User: The target is a GrxA family glutaredoxin from Gammaproteobacteria, and the binder is an antibody Fv.

Target: MQRYTIFGHQACGFCRQAKAVLESKELPFRYVDIHEEGISPADLAATVGKPVSTVPQIFHGEEYVGGYQELMQYLEQAEVA

Starting design: VH: QVQLQESGPGLVKPSETLSLTCTVSGFSLKYQKLHWVRQAPGKGLEWLGVILTTGNTEYNTPFTSRLTISVDTSKNQFSLKLSSVTAADTAVYYCARSEDYYIAHWGQGTLVTVSS VL: EIVLTQSPDFQSVTPKEKVTITCRASQSDIWSVHWYQQKPDQSPKLLIKHSSELESGIPSRFSGSGSGTDFTLTINSLEAEDAATYYCQQGYDTPLTFGQGTKLEIK

Predicted structure:
């Protein structure tokens, strides 16, 4: 089962909301604090393939999902399947 | 073509609730980030908050106890309620739509004066 | 809260000159800024997104650059219609914040 990854930080409201949604659906995830881990916008941009300007940034396995609103769309589509 | 238009009373008494509606035209509000921003006369821009069309909100810290933003996607509208207003809340209020938290679409703005 | 400080607050400029406006962030992890133009009694208009990407329909005399804490908006060959107040804005995290503004006047 592939794990979600949330890149964010402690003060981020939508980061906390993303975590809560994944917890409520019992989906496996890890939360990566970009300040504690020293993760730069350039690091994330290289993985995503475009500039990154916001938090959270969310992946499912190696697939880029996006921010919080994109996660909600992604989860909605997965439930149909 | 996206258009945003603010509507509501231009005069509100102190201690009452400021209530504004923004009507969006041009397409559905689905998957949008919708903002309220204000500008006191002669002053800079102040971000108030955002609502995602899923209903999730984030508010600027000074307003968390007084501000409510809501959306009605069936009417292509979202609204602002700001309770317990004072003269310091006198401003032009803009509704706006962002992509990736840059604001490409702004309403024309509506002046709200708080006065007895 | 991420504070954006613009410089200068005011500038009186001659048409056809190059104008540079700076925006300094209180922290280096804001990733990018966006720039807006606001003429008297009008709504702000987006000029530059993601620090350097020109918004569709904006004249090419406008450009943006910067990273870390220091960002700039440049107007090459200023025109009379560019008299306005300019704001930078960070969208990295909520609350979204704006610089205090830079007013340009034509001399």
């Amino acid at each position: 089962m592939q794990r979600y990854t949330i890149f964010g930080h402690q003060a981020c409201g939508f980061c906390r909301q993303a975590k809560a949604v994944l917890e409520s659906k019992e989906l496996p995830f890890r939360y990566v604090d970009i300040h504690e881990e020293g993760i730069s916008p350039a690091d994330l941009a290289a993985t995503v393939g475009k500039p990154v300007s916001t938090v959270p940034q969310i992946f499912h396995g190696e697939e880029y999902v996006g921010g919080y609103q994109e996660l909600m769309q992604y989860l909605e589509q997965a439930e149909v399947a | 073509q996206v258009q945003l238009q603010e509507s509501g009373p231009g005069l509100v008494k102190p201690s009452e609730t400021l209530s504004l509606t923004c009507t969006v035209s041009g397409f559905s509000l689905k998957y949008q980030k919708l903002h309220w921003v204000r500008q006191a006369p002669g002053k800079g821009l102040e971000w108030l908050g955002v609502i995602l069309t899923t209903g999730n909100t984030e508010y600027n810290t000074p307003f968390t106890s007084r501000l409510t933003i809501s959306v009605d996607t069936s009417k292509n509208q979202f609204s602002l309620k700001l309770s317990s207003v004072t003269a310091a809340d006198t401003a032009v209020y803009y509704c706006a739509r962002s992509e990736d938290y840059y604001i490409a679409h702004w309403g024309q703005g509506t002046l709200v004066t708080v006065s007895s | 809260e991420i504070v954006l400080t613009q410089s200068p607050d005011f500038q009186s400029v001659t048409p056809k000159e190059k104008v540079t406006i700076t925006c300094r962030a209180s922290q280096s992890d804001i990733w990018s800024v966006h720039w807006y133009q606001q003429k008297p009694d009008q709504s702000p208009k987006l000029l530059i997104k993601h620090s350097s990407e020109l918004e569709s329909g904006i004249p090419s005399r406008f450009s943006g650059s910067g990273s870390g804490t220091d960002f700039t908006l440049t107007i090459n060959s200023l025109e009379a219609e560019d008299a306005a107040t300019y704001y930078c804005q960070q969208g990295y995290d909520t609350p979204l914040t704006f610089g205090q503004g830079t007013k340009l006047e034509i001399k």

Where do they meet?

Model: The site spans target helices bearing F14, Q17, H35 and Y68 to E76, and loops around H9 and V55. Numbering is sequential along each chain, with no antibody scheme. All structures and binding outcomes here are computed, not measured. Each mutant is built on and compared with the incumbent, the best design so far.

User: Heavy-chain T57 grazes target F14 and Q17. Is the predicted effect of T57V on affinity positive, negative, or null?

Model: Essentially null, so threonine stays. Valine only brushes Q17, suggesting a peripheral position. A salt bridge appears between heavy-chain K30 and target E76 without evident benefit.

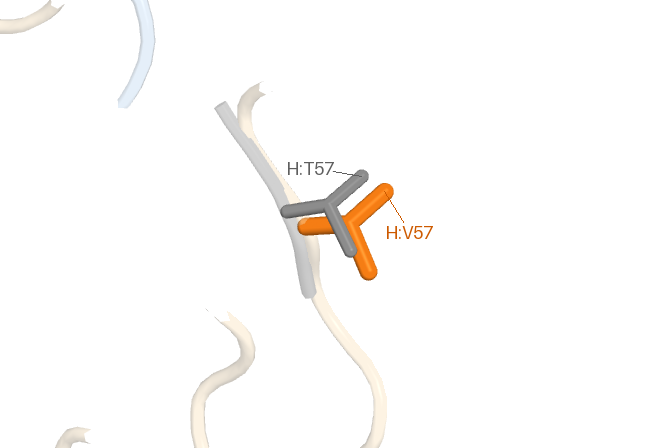
Heavy-chain T57V, with the old side chain gray and the new orange; target residues, blue in close-ups, are too distant to appear. Each close-up shows one of several predicted models, with close polar atoms joined by dashes; some don't hold up in repeat predictions, and the text doesn't count them.

User: Light-chain D29 hydrogen-bonds to target H35. How does D29Y alter modelled recognition?

Model: Recognition improves, making this the incumbent. Tyrosine packs against H35, as light-chain Y92 now does, while heavy-chain Y101 leaves target T54. Aromatic packing around the histidine may outweigh the lost hydrogen bond.

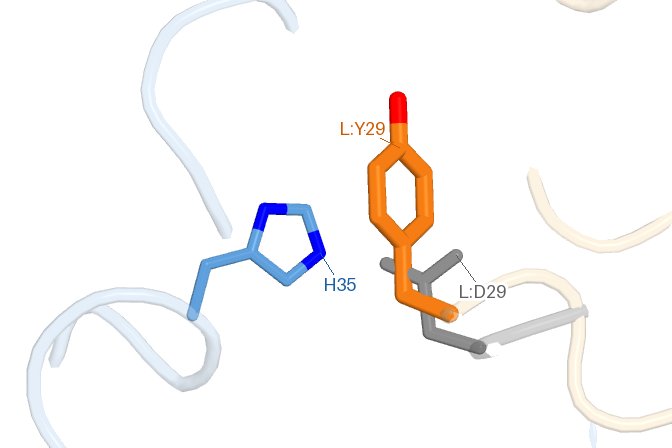
Light-chain D29Y beside target H35.

User: Light-chain D93 hydrogen-bonds to target H9 and rests against C12 and V55. Hypothetically, would D93S make binding worse or better?

Model: Worse, by prediction, so aspartate stays. The mutant cannot be placed reliably, leaving its contacts unknown. Shorter, uncharged serine may be a poorer partner for H9.

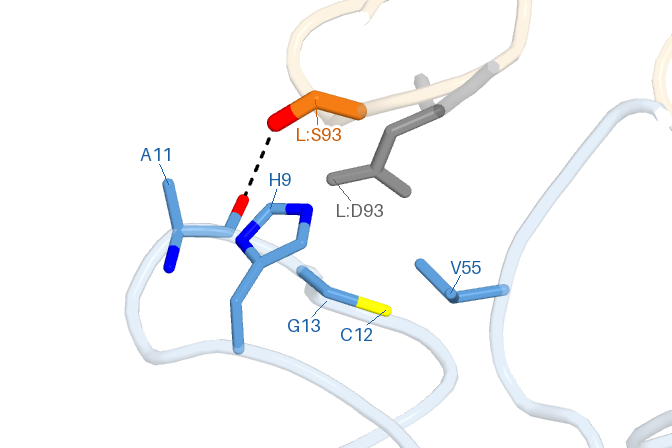
Light-chain D93S with target H9, C12 and V55.

User: Heavy-chain E58 lies against target G13 and F14 and hydrogen-bonds to Q17. What is the expected effect of E58L on affinity?

Model: Strongly negative, and the incumbent stands. No dependable binding arrangement emerges. Leucine's side chain cannot hydrogen-bond, so this spot probably needs glutamate's polar tip.

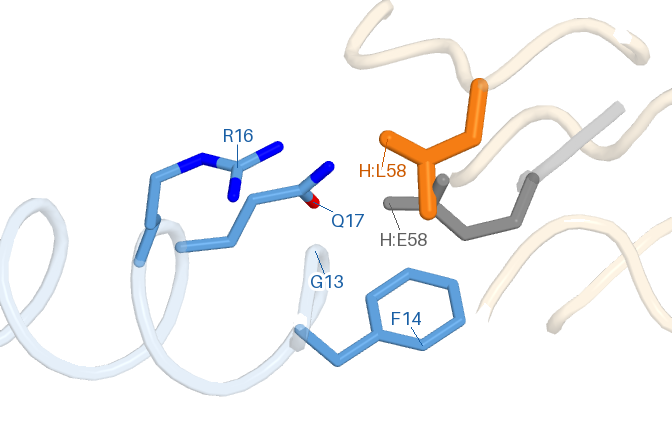
Heavy-chain E58L with target G13, F14, R16 and Q17.

User: Light-chain Y92 contacts target H9, I34, H35 and V55, with a hydrogen bond to H35 and a backbone-to-backbone one with V55. How does Y92S alter recognition?

Model: Predicted recognition worsens, so tyrosine stays. The mutant's placement is uncertain, but serine is presumably too small to cover the surface the ring spans.

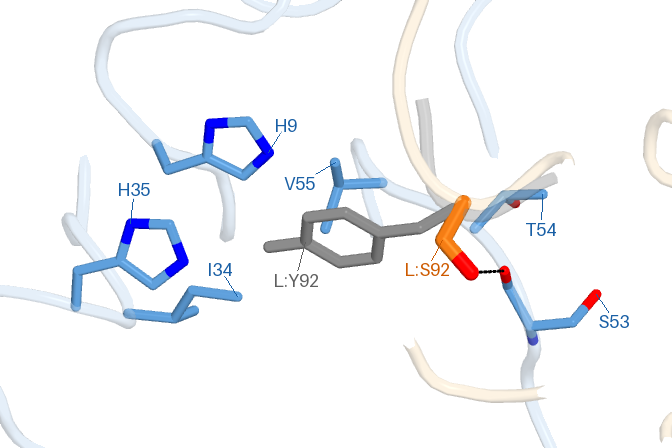
Light-chain Y92S with target H9, I34, H35 and V55.

User: Heavy-chain Y31 touches target Q69 and Q73, with a backbone hydrogen bond to Q69. Would Y31L, together with light-chain Y92A at the H9 and H35 patch, make binding worse or better?

Model: Far worse in the prediction, and neither is kept. There is no trustworthy pose to inspect. Removing rings from two separate patches may compound the damage, but neither mutation's share is isolated.

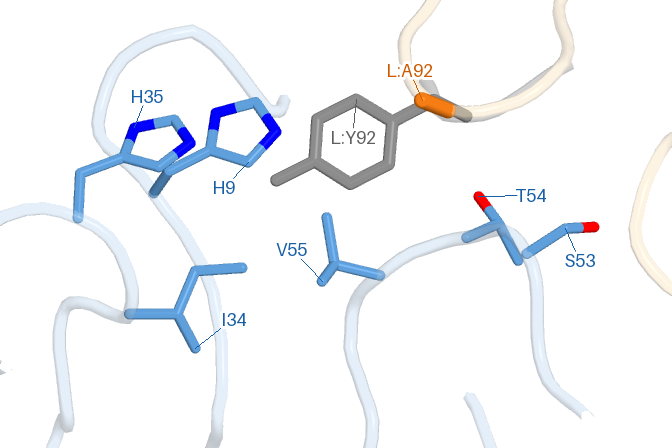
Light-chain Y92A with target H9, I34, H35 and V55.

User: Heavy-chain Y101 leans on target F14, while light-chain L96 has no steady contact. Is the combined effect of Y101N and L96W on computed affinity positive, negative, or null?

Model: Strongly positive, and both enter the incumbent. The binder shifts: light-chain W96 and heavy-chain K33 now meet F14, while N101 only skims target T54. Heavy-chain K30 forms a salt bridge with target E76, and heavy-chain Y31 reaches M72. In exchange, heavy-chain L52 loses target Q69 and N56 loses Y68. Tryptophan's broad ring may cover F14 better, though the credit belongs to the pair.

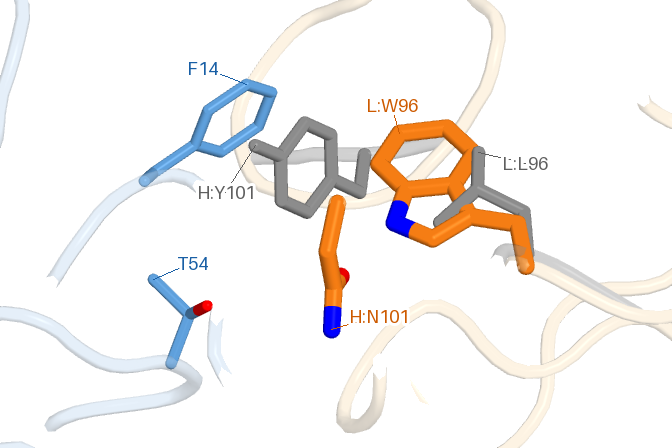
Heavy-chain Y101N and light-chain L96W with target F14 and T54, the old binder laid onto the new pose.

User: Heavy-chain V50 touches target F14, and heavy-chain N56 both touches and hydrogen-bonds to Q17. How do V50T and N56R together alter recognition?

Model: Modelled recognition worsens sharply, so both are dropped. No convincing complex emerges. A hydroxyl beside nonpolar F14 could be costly, or long arginine could crowd Q17, or both.

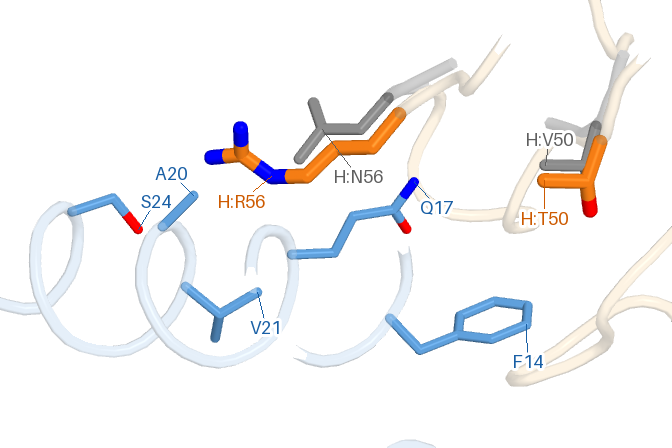
Heavy-chain V50T and N56R with target F14, Q17 and A20.

User: Heavy-chain Y31 now lies along target Q69, M72 and Q73 and hydrogen-bonds to E76. Would Y31G make binding worse or better?

Model: Worse, as computed, so tyrosine stays. Glycine scarcely reaches Q69 and M72. Heavy-chain K30 gains packing with target E76, and light-chain Y92 with V55, but these apparently cannot replace a ring lying along the helix.

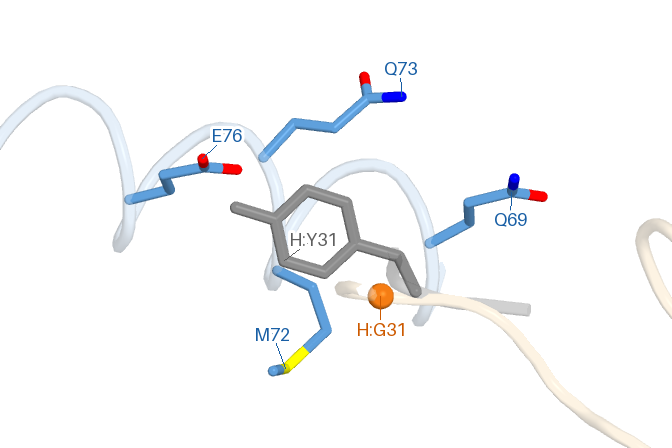
Heavy-chain Y31G with target Q69, M72, Q73 and E76.

User: Light-chain T94 shares a backbone hydrogen bond with target A11 and also bonds to G13's backbone. What is the effect of T94E on predicted affinity?

Model: Negative, and the incumbent holds. Both bonds persist and light-chain W31 gains target L44, but light-chain W96 loses F14. The longer, charged side chain may disturb that neighbouring aromatic contact.

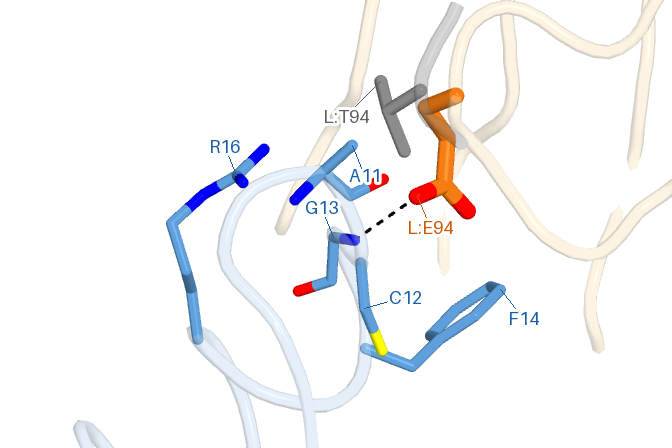
Light-chain T94E with target A11, G13 and F14.

User: Heavy-chain T53 has no consistent target contact. How does T53H alter recognition?

Model: Predicted recognition improves, and the mutation is carried forward. Histidine just reaches target M72. Its ring may cover a little more surface, but so faint a contact does not fully explain the gain.

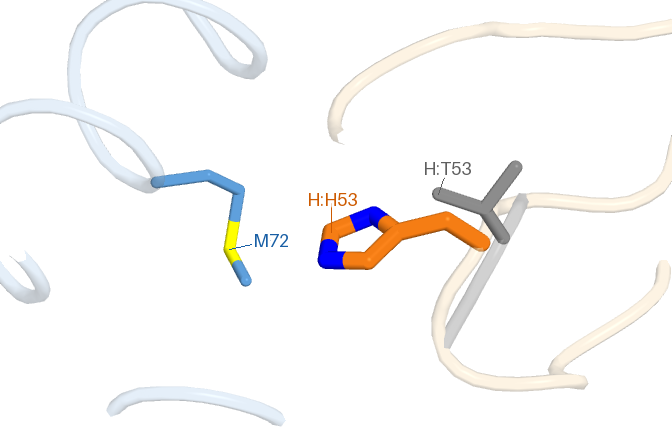
Heavy-chain T53H beside target M72.

User: Light-chain Y92 now sits against target H9 and H35, hydrogen-bonding to H35 and, through its backbone, to H9. Would Y92T make binding worse or better?

Model: Far worse in the model, so tyrosine remains. Threonine keeps only the backbone bond to H9, suggesting that this position's value lies largely in the big side chain.

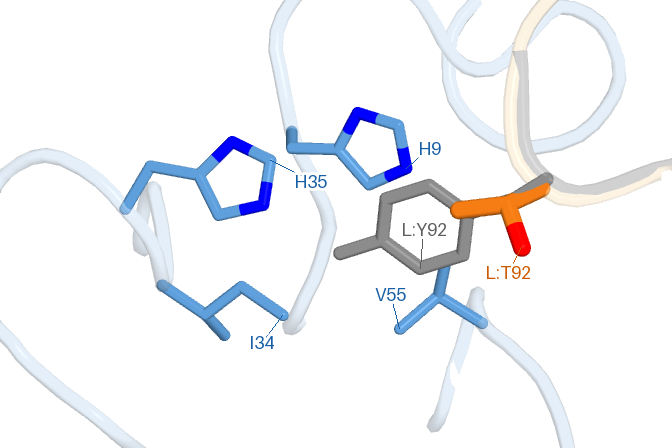
Light-chain Y92T with target H9, I34, H35 and V55.

User: Light-chain Y29 rests on target H35. Is the effect of the reversal Y29D on expected affinity positive, negative, or null?

Model: About null, and the incumbent keeps tyrosine. Aspartate makes no lasting contact. Tyrosine's earlier advantage seems to depend on context, perhaps fading when the binder shifts.

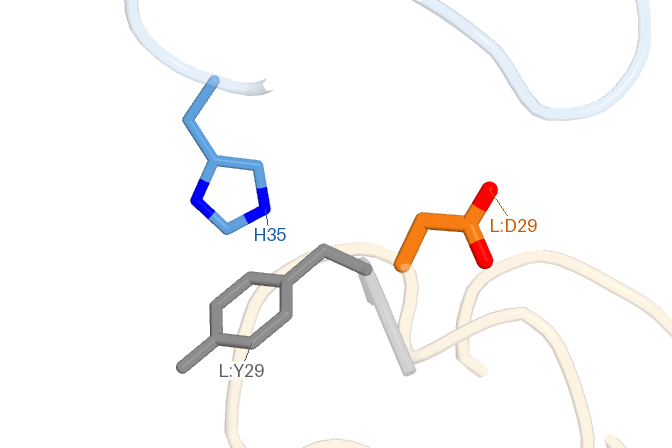
Light-chain Y29D beside target H35.

User: Heavy-chain L52 nestles against target F14, Q17 and Y68. How does L52V alter recognition?

Model: Computed recognition improves, giving a new incumbent. Valine keeps those partners, and heavy-chain K33 gains a hydrogen bond to target Q69. A more compact hydrophobic side chain may let its neighbours settle closer.

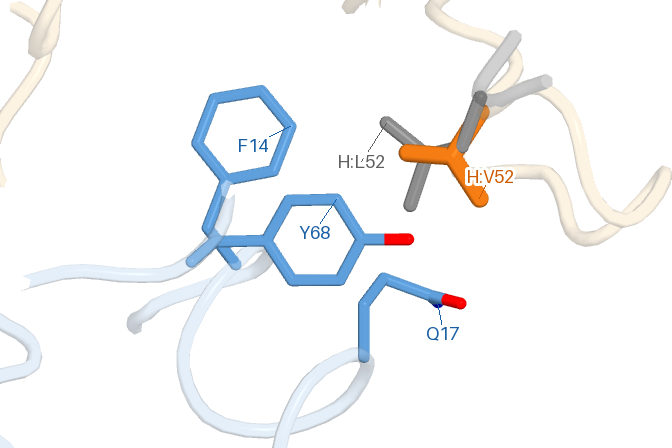
Heavy-chain L52V with target F14, Q17 and Y68.

User: Light-chain Y92 still touches and hydrogen-bonds to target H9 and H35. Would Y92W make binding worse or better?

Model: Neither, by prediction, so tyrosine stays. Tryptophan bonds to both histidines and spreads onto target I34, T54 and V55. Meanwhile, light-chain W31 trades T54 and V55 for I34, S40 and L44. Either large aromatic seems to suffice, and the extra contacts bring no clear gain.

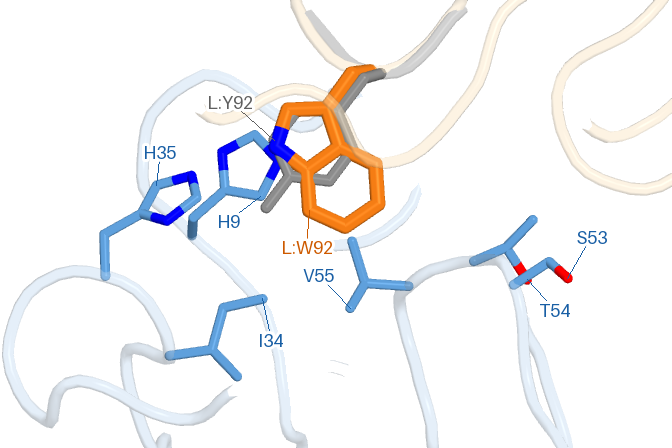
Light-chain Y92W with target H9, I34, H35, T54 and V55.

User: Which design ranks highest overall?

Model: The one carrying heavy-chain L52V, T53H and Y101N with light-chain D29Y and L96W. It is predicted to bind far better than the start, with a confidently modelled interface.

Final design: VH: QVQLQESGPGLVKPSETLSLTCTVSGFSLKYQKLHWVRQAPGKGLEWLGVIVHTGNTEYNTPFTSRLTISVDTSKNQFSLKLSSVTAADTAVYYCARSEDNYIAHWGQGTLVTVSS VL: EIVLTQSPDFQSVTPKEKVTITCRASQSYIWSVHWYQQKPDQSPKLLIKHSSELESGIPSRFSGSGSGTDFTLTINSLEAEDAATYYCQQGYDTPWTFGQGTKLEIK

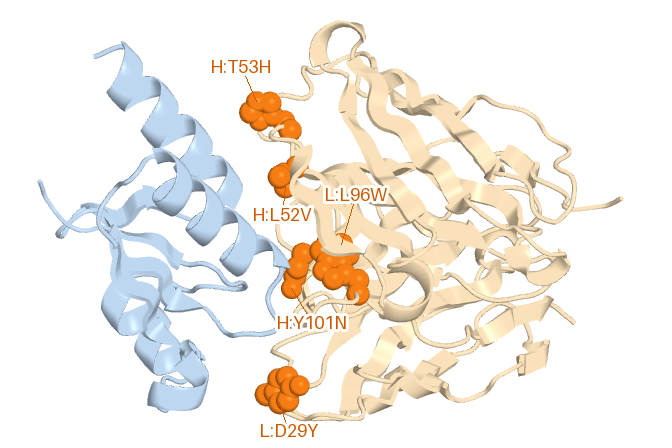
The final complex, target pale blue and binder pale orange, with side chains that differ from the start as orange spheres.

User: What does this target want from a binder?

Model: The predictions favor hydrophobic cover for target F14, from compact valines at heavy-chain 50 and 52 and tryptophan at light-chain 96, whose benefit is seen only alongside heavy-chain N101. They favor a large aromatic at light-chain 92 against target H9 and H35, and tyrosine at heavy-chain 31 along the helix bearing M72. Histidine helps at heavy-chain 53, while tyrosine at light-chain 29 helps only in the earlier setting.

Among polar contacts, they favor heavy-chain E58, which in the final model pairs with target R16 and Q17, and light-chain D93 and T94 beside target A11. They disfavor small replacements for light-chain Y92 or heavy-chain Y31, leucine at heavy-chain 58, serine at light-chain 93, glutamate at light-chain 94, and heavy-chain V50T combined with N56R.